Student: Which surface of the target does this minibinder cover?

Tutor: An exposed strand, with a neighboring helix and loops, on an archaeal class I SAM-dependent methyltransferase. All the structures and binding effects we discuss are computed, not measured.

Student: The target sequence is: MESPVEQHWGKLSSSYNDRMNVYCQKRFIALIKKHAKGKILDVGCGTGYVQDNLGKKSVGMDITFGLLRENRNDVVCADAGHLPFRSNMFDTVYSINLLEHVPDPVQVVEECRRVLKKNGMFILITPNKGMELALEVAEKLSLKIPEGPHKFLNSSELEVLAKNGLRQISSGRIVFFPNELGIVSRIFEEMESLLQPFCFLLFSISRKEK

The starting binder is: MREIRVDGDRASVRLDDTTTVTLTRDRDRRRFFVRLNGREVALLRDDDDDDDPVEVLREFIDLLIVR

Structure prediction before any mutation:
Amino acid sequence: MESPVEQHWGKLSSSYNDRMNVYCQKRFIALIKKHAKGKILDVGCGTGYVQDNLGKKSVGMDITFGLLRENRNDVVCADAGHLPFRSNMFDTVYSINLLEHVPDPVQVVEECRRVLKKNGMFILITPNKGMELALEVAEKLSLKIPEGPHKFLNSSELEVLAKNGLRQISSGRIVFFPNELGIVSRIFEEMESLLQPFCFLLFSISRKEK
Amino acid sequence: MREIRVDGDRASVRLDDTTTVTLTRDRDRRRFFVRLNGREVALLRDDDDDDDPVEVLREFIDLLIVR
Repeated sequence: MESPVEQHWGKLSSSYNDRMNVYCQKRFIALIKKHAKGKILDVGCGTGYVQDNLGKKSVGMDITFGLLRENRNDVVCADAGHLPFRSNMFDTVYSINLLEHVPDPVQVVEECRRVLKKNGMFILITPNKGMELALEVAEKLSLKIPEGPHKFLNSSELEVLAKNGLRQISSGRIVFFPNELGIVSRIFEEMESLLQPFCFLLFSISRKEK
Repeated sequence: MREIRVDGDRASVRLDDTTTVTLTRDRDRRRFFVRLNGREVALLRDDDDDDDPVEVLREFIDLLIVR
């Protein structure tokens, strides 16, 4: 039977992980919201969480129709490598946490570029490869992290993808700082190997050339 | 210009000799289901229950035509 300490730790770990996820989501939603304008496409939209928080209409697409049934926005079921949209249609295209799951990320970026209008904005957010080992250690310690087939990218690989027919405007990392949550420090003192406090996502913002 | 046929909560259009797009209103879910030759391919908003299926279908097709 679980000890009181194990049960208490389980509750704290779950609550901590939930707050980390919300904070990271607020960060990348703010980034998208700052730059997204006009006709917007969410590539790999899932259930529409980001779309719902933009405060603007957007079209979404995802290959998994079951996820789209829960999405309340305008959505299309399709393969990101073969977008069913006309060329030069969208002012903004963004993709969050998709490229690590696709077999051909170059083809996906090419399609995103194709459907963008001239001078359109492409926003790409993906997990940092450098955090892959930390996430694997956390998983082995029974700190649940959603898994699945993936191939994380480093900053150099993302830069090459984002410059394929596009002019990069900015790039960087989205990180979580433990002191912004207040309660995180006590969990850190008890779990030195826990790397959940840092959410390292890479982002790239590019503009389509003429 | 393509002709959109309407039958109650259903609108359809023939894009070419082999391709038909059908939009059906689902009042319970407040959505339109879009089918391409019978296969579900999109879900669109029906915010007011009064959205005109013809206009919704026309706007959707304008996104899809690659030529």

The first mutant combines R31->F, L43->R and V66->T. On the binder's strands, R31 hydrogen-bonds to the backbone of target N71 and N73 and leans on R72, while L43 lies against target F65, R69 and V75 and pairs backbones with V75. Loop residue V66 grazes target R86. Is the prediction affinity-enhancing, affinity-reducing or neutral?

Tutor: Strongly affinity-reducing, with no reliable bound arrangement. Losing the hydrogen bonds of R31 and placing arginine beside target R69 could both hurt.

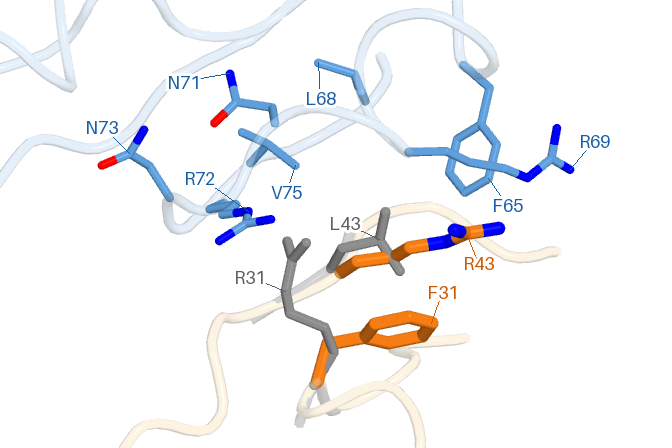
L43->R and R31->F laid onto the earlier pose near target F65, R69 and R72, with old side chains gray, new ones orange and target residues blue. Only one of the repeated predictions is pictured each time, with dashes for its possible hydrogen bonds; the discussion ignores those that don't recur across predictions.

Student: Is L43->D, at that same strand position, predicted to strengthen or weaken binding when paired with I65->W, in a loop resting on target R86?

Tutor: To weaken it greatly, and the binder has no convincing placement. Aspartate probably suits target F65 poorly, since burying a charge against an aromatic ring is costly, but the tryptophan may contribute.

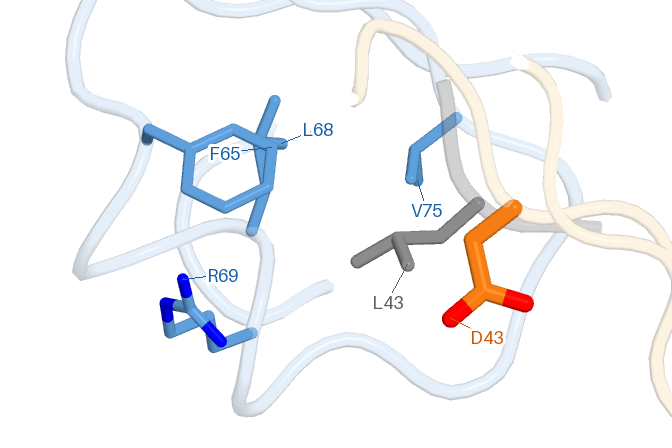
L43->D beside target F65, R69 and V75.

Student: Next come V41->S, L44->Y and D62->Q. On the binder's strand, V41 pairs backbones with target C77 and L44 touches target D74. The backbone of helix residue D62 bonds to target R86. Does this reduce predicted affinity?

Tutor: Yes, sharply, leaving no trustworthy complex. Serine favors strands less than valine and may loosen the pairing, though its effect isn't isolated.

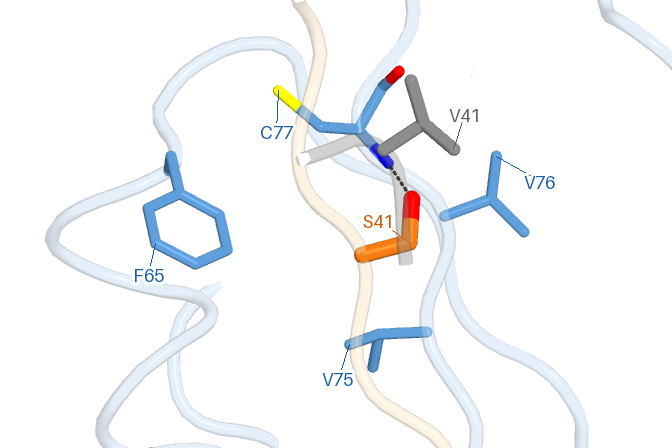
V41->S near target F65, V76 and C77.

Student: Is L44->A with D62->W, again at the contacts with target D74 and R86, worse at binding than the best design so far?

Tutor: Yes, it is predicted to be far worse, so the starting design stays. Without a dependable model of the complex, the cause is unclear.

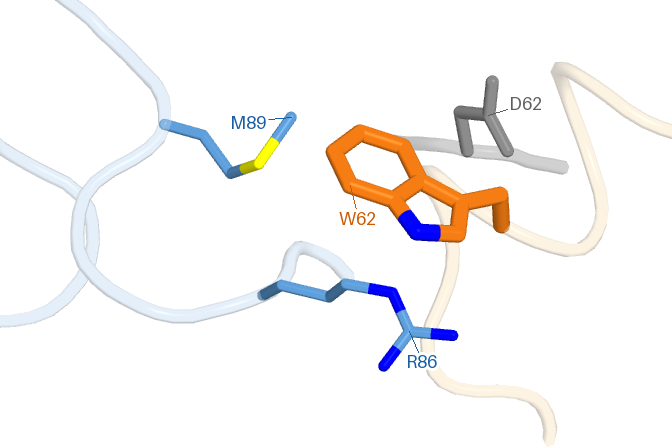
D62->W near target R86 and M89.

Student: Binder strand residue F33 has no steady partner, and I65 rests on target R86. Could F33->W with I65->G cost the binder some grip?

Tutor: No, the modelled grip tightens, and both substitutions carry forward. W33 lies against target F65 and R69, while G65 forms a backbone hydrogen bond with target P84. Binder L43 loses its packing against target R69 and V75. The larger ring may cover the target's helix better, and glycine may let the binder's loop bend closer; either could account for the gain.

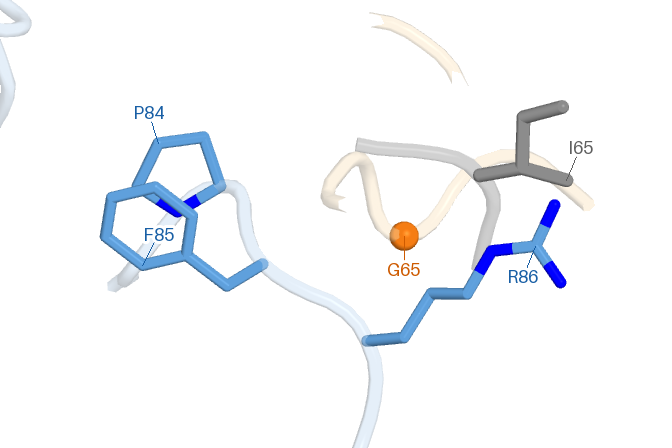
I65->G beside target P84, F85 and R86.

Student: How would you classify V41->F, I61->V and R67->K together? V41 pairs with target C77, helix residue I61 brushes target R86, and terminal R67 has no lasting contact.

Tutor: As strongly affinity-reducing in the prediction, with no settled binding mode. Valine's branched shape may suit the paired strand better than phenylalanine, but the other substitutions could matter too.

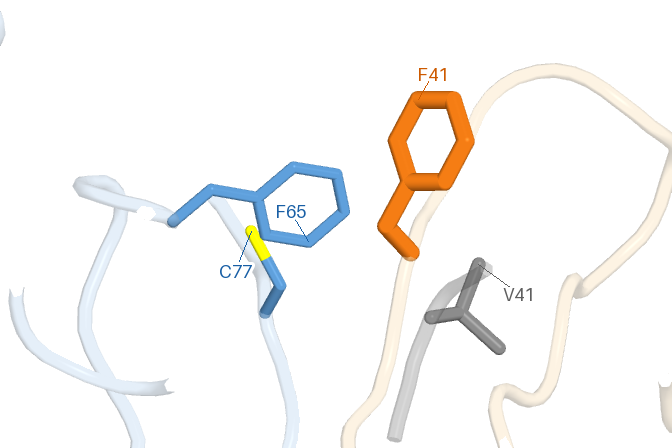
V41->F near target F65 and C77.

Student: Binder strand residue E40 touches target F65 and forms a salt bridge with target R69. L44 meets target D74, and G65 bonds to target P84. Should E40->Q, L44->K and G65->Q strengthen or weaken binding?

Tutor: They are predicted to weaken it severely, and no clear interface emerges. Removing the acid's charge or the glycine's flexibility might be responsible.

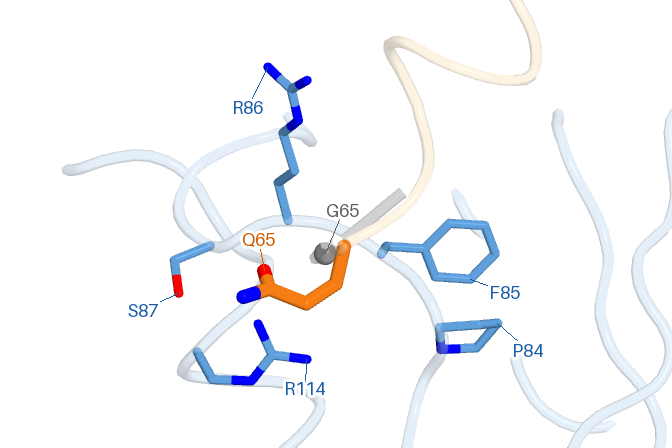
G65->Q near target P84, F85 and R86.

Student: In the best design so far, helix residues L63 and L64 both hydrogen-bond to target R86 through their backbones. Does L63->Y with L64->Y reduce affinity?

Tutor: No, computed affinity stays about level, and neither is kept. Y63 retains its bond and reaches target V59 and F85, while Y64 meets target V76 and P84. Binder F60 loses its packing against target V76, so the rings may simply trade one contact for another.

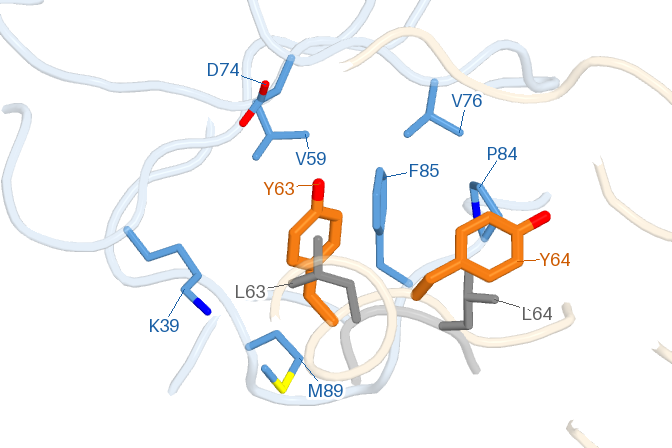
L63->Y and L64->Y among target V59, V76, P84 and F85.

Student: Take L44->K, against target D74, with L63->W, at the backbone bond to target R86. Is that mutant worse than the best design so far?

Tutor: No, predicted binding is about equivalent, and it isn't adopted. K44 forms a salt bridge with target D74, and W63 spreads over target V59, D74, V76, F85 and M89. Possibly offsetting this, binder F60 leaves target V76, and like charges approach: binder R45 near target K57, and binder E59 near target D74.

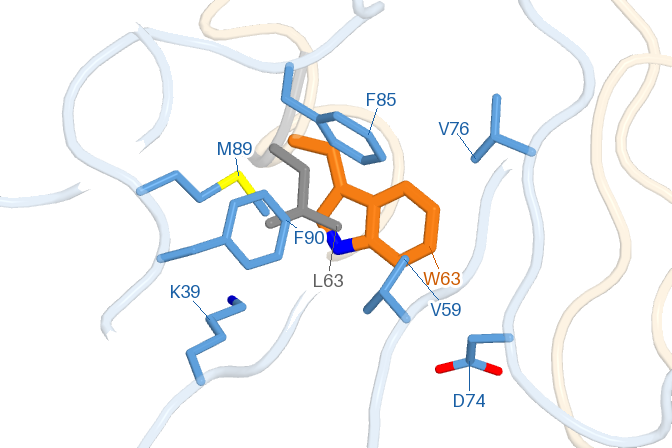
L63->W among target V59, V76, F85 and M89.

Student: The backbone of binder L64 bonds to target R86, while R67 has no regular partner. Could L64->M with R67->K cost the binder some of its hold?

Tutor: No, the modelled hold stays much as before, and neither substitution is retained. M64 settles against target V76, P84 and F85, and K67 just reaches target R86. Once more, binder F60 gives up its packing against target V76, which suggests that the methionine partly takes over surface that is already covered.

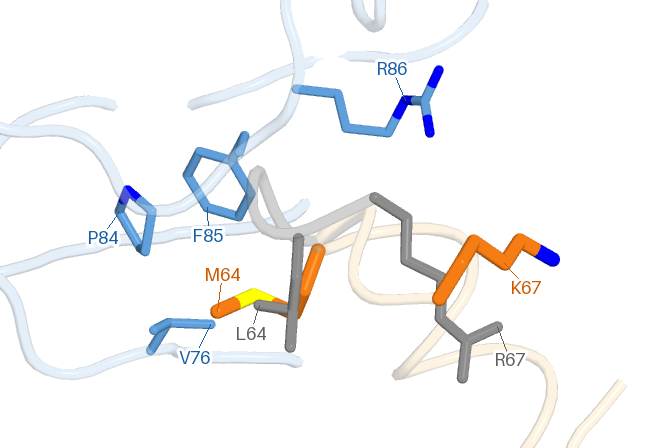
L64->M and R67->K near target V76, P84, F85 and R86.

Student: Binder loop residue R29 sits near target R69, another positive charge, and R67 still lacks a steady partner. Would you class R29->E with R67->D as affinity-enhancing, affinity-reducing or neutral?

Tutor: Affinity-enhancing, according to the prediction, making this the best design so far. E29 forms salt bridges with target R69 and R72, and D67 with target R86. Binder L43 regains its packing against target R69, although binder E40 gives up its bridge to that arginine. Matching the target's arginines with acids probably helps, but neither charge reversal can be credited alone.

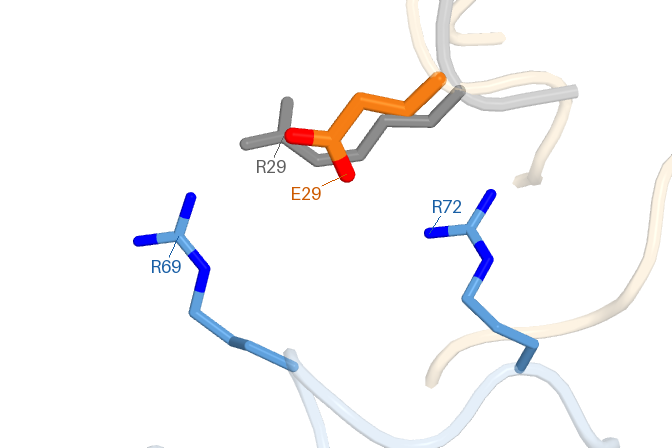
R29->E beside target R69 and R72.

Student: On the binder, strand residue R30 skims target R72, and helix residue F60 now makes only light contact with target V76. Is R30->L with F60->Y expected to strengthen or weaken binding?

Tutor: It is expected to weaken it drastically, and the binder finds no well-defined position. Such faint contacts don't explain so large a loss. The tyrosine's hydroxyl might be hard to accommodate in nonpolar surroundings, but that is a guess.

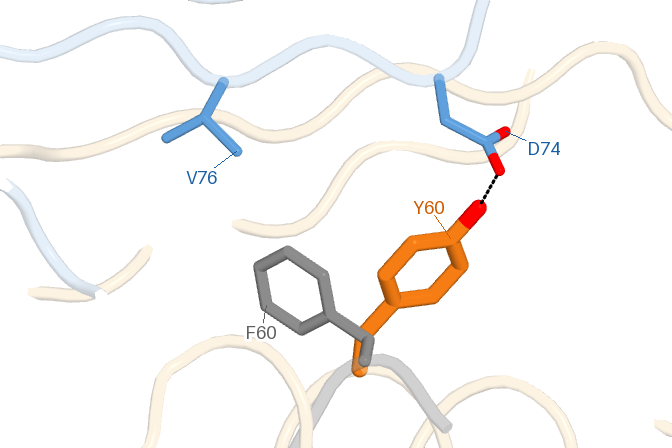
F60->Y near target D74 and V76.

Student: Binder E40 still rests against target F65. Along the same strand, R45 lies on target N73 and D74, bonds to D74 through its backbone, and sits near the like charge of target K57. Does E40->K with R45->F reduce affinity?

Tutor: Yes, computed affinity falls steeply, and the complex is too uncertain to read contacts from. Lysine would bring a positive charge near target R69, and phenylalanine may suit the polar N73 and D74 poorly. Either could outweigh any relief from the repulsion with target K57.

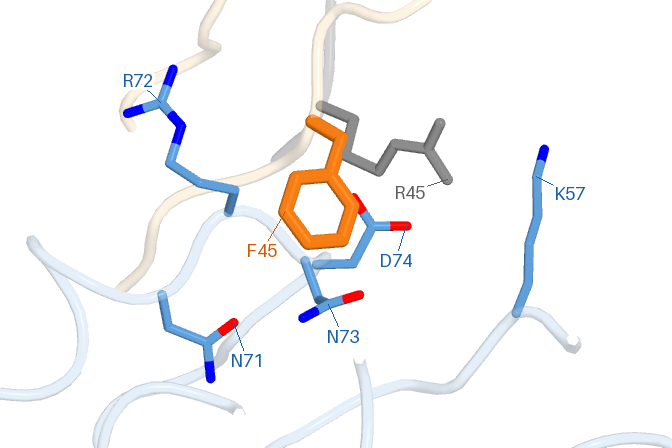
R45->F laid onto the earlier pose near target K57, N73 and D74.

Student: Now consider R30->Q, L43->S and D47->W. R30 grazes target R72, L43 presses against target F65 and R69 while pairing with V75, and loop residue D47 brushes target K57. Is this mutant worse at binding than the best design so far?

Tutor: Yes, it is predicted to be much worse. S43 keeps the backbone bond to target V75 but no longer covers F65 and R69. Q30 has no lasting contact, W47 leans on target K57, and binder E40 recovers its bridge to target R69. The missing leucine packing is a plausible cause, and it fits the losses in the mutants with arginine or aspartate there, though each includes other substitutions.

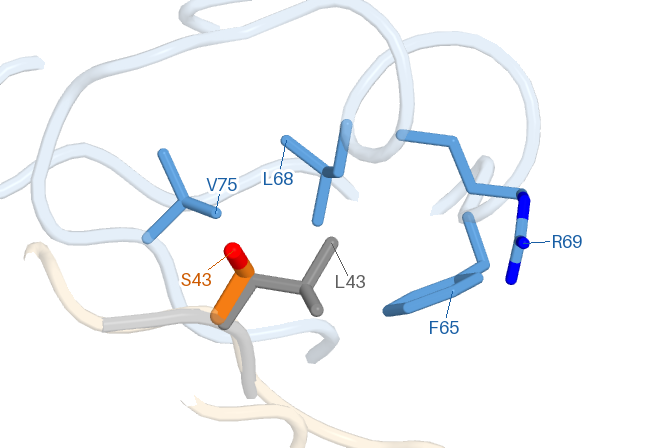
L43->S beside target F65, R69 and V75.

Student: Binder helix residues D62 and L64 both bond to target R86 through their backbones, and loop residue V66 now has no steady contact. Could D62->V, L64->T and V66->L loosen the grip?

Tutor: No, the predicted grip tightens, and all three carry forward. V62 keeps the backbone bond, T64 rests on target P84, and L66 finds no regular partner. Elsewhere, binder L63 reaches target F90, and binder D47 forms a salt bridge with target K57. The gain may come from a small shift in how the binder sits, but the contacts don't reveal which substitution is responsible.

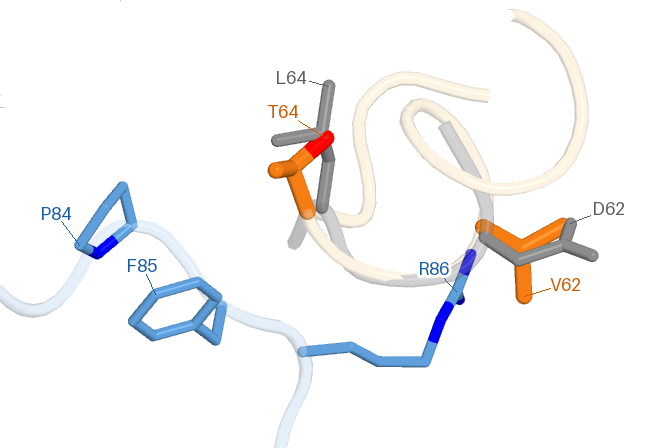
L64->T and D62->V near target P84, F85 and R86.

Student: On the binder's paired strand, E40 touches target F65 and L44 touches target D74. How would you classify E40->I with L44->R?

Tutor: As strongly affinity-reducing in the model, so neither is kept. I40 still meets target F65, and R44 adds a salt bridge with target D74, so the contacts don't account for the loss. Every mutant that replaces E40 fares badly, which hints that its negative charge matters near the target's arginines, though it is never changed alone.

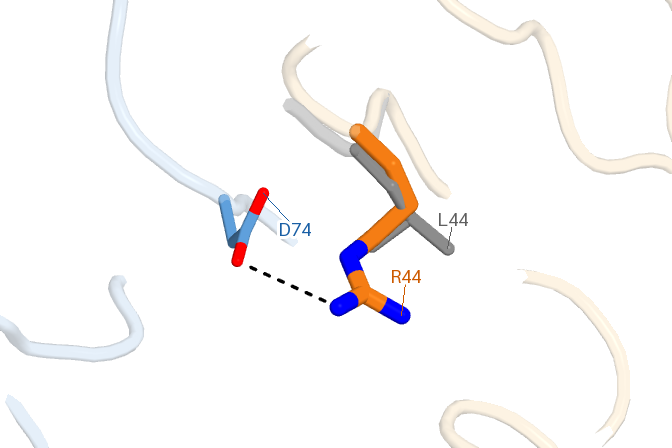
L44->R beside target D74.

Student: Which design comes out best overall?

Tutor: The one carrying R29->E, F33->W, D62->V, L64->T, I65->G, V66->L and R67->D. It is predicted to bind far better than the starting design, with a confidently modelled interface.

Its sequence is: MREIRVDGDRASVRLDDTTTVTLTRDRDERRFWVRLNGREVALLRDDDDDDDPVEVLREFIVLTGLD

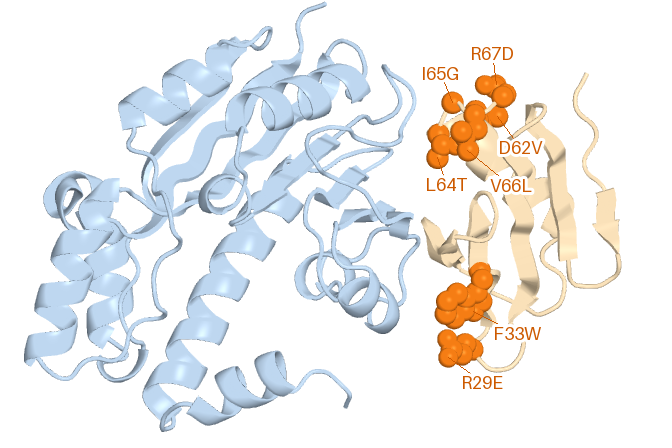
The whole final complex, with the target pale blue, the binder pale orange and the side chains that differ from the start as orange spheres.

Student: So what does this target want from a binder?

Tutor: The predictions favor a strand that pairs with the target's own, with binder V41 and L43 bonding to the backbone of target C77 and V75, and A42 against target V76. They favor large nonpolar side chains, binder L43 and W33, over target F65 and R69. Around these, acids suit the target's positive charges: binder E29 faces R69, D47 faces K57 and D67 faces R86. Binder R31 adds hydrogen bonds to the target's backbone, while L44 and R45 cover target D74.

At the target loop from P84 to R86, the favored design uses backbone bonds from binder positions 62 and 63, followed by threonine and glycine. Larger side chains at 63 and 64 bring no clear predicted gain. The predictions argue against polar or charged residues at binder position 43, and against replacing V41 or E40. Since every mutant combines substitutions, these preferences remain inferences about the individual positions.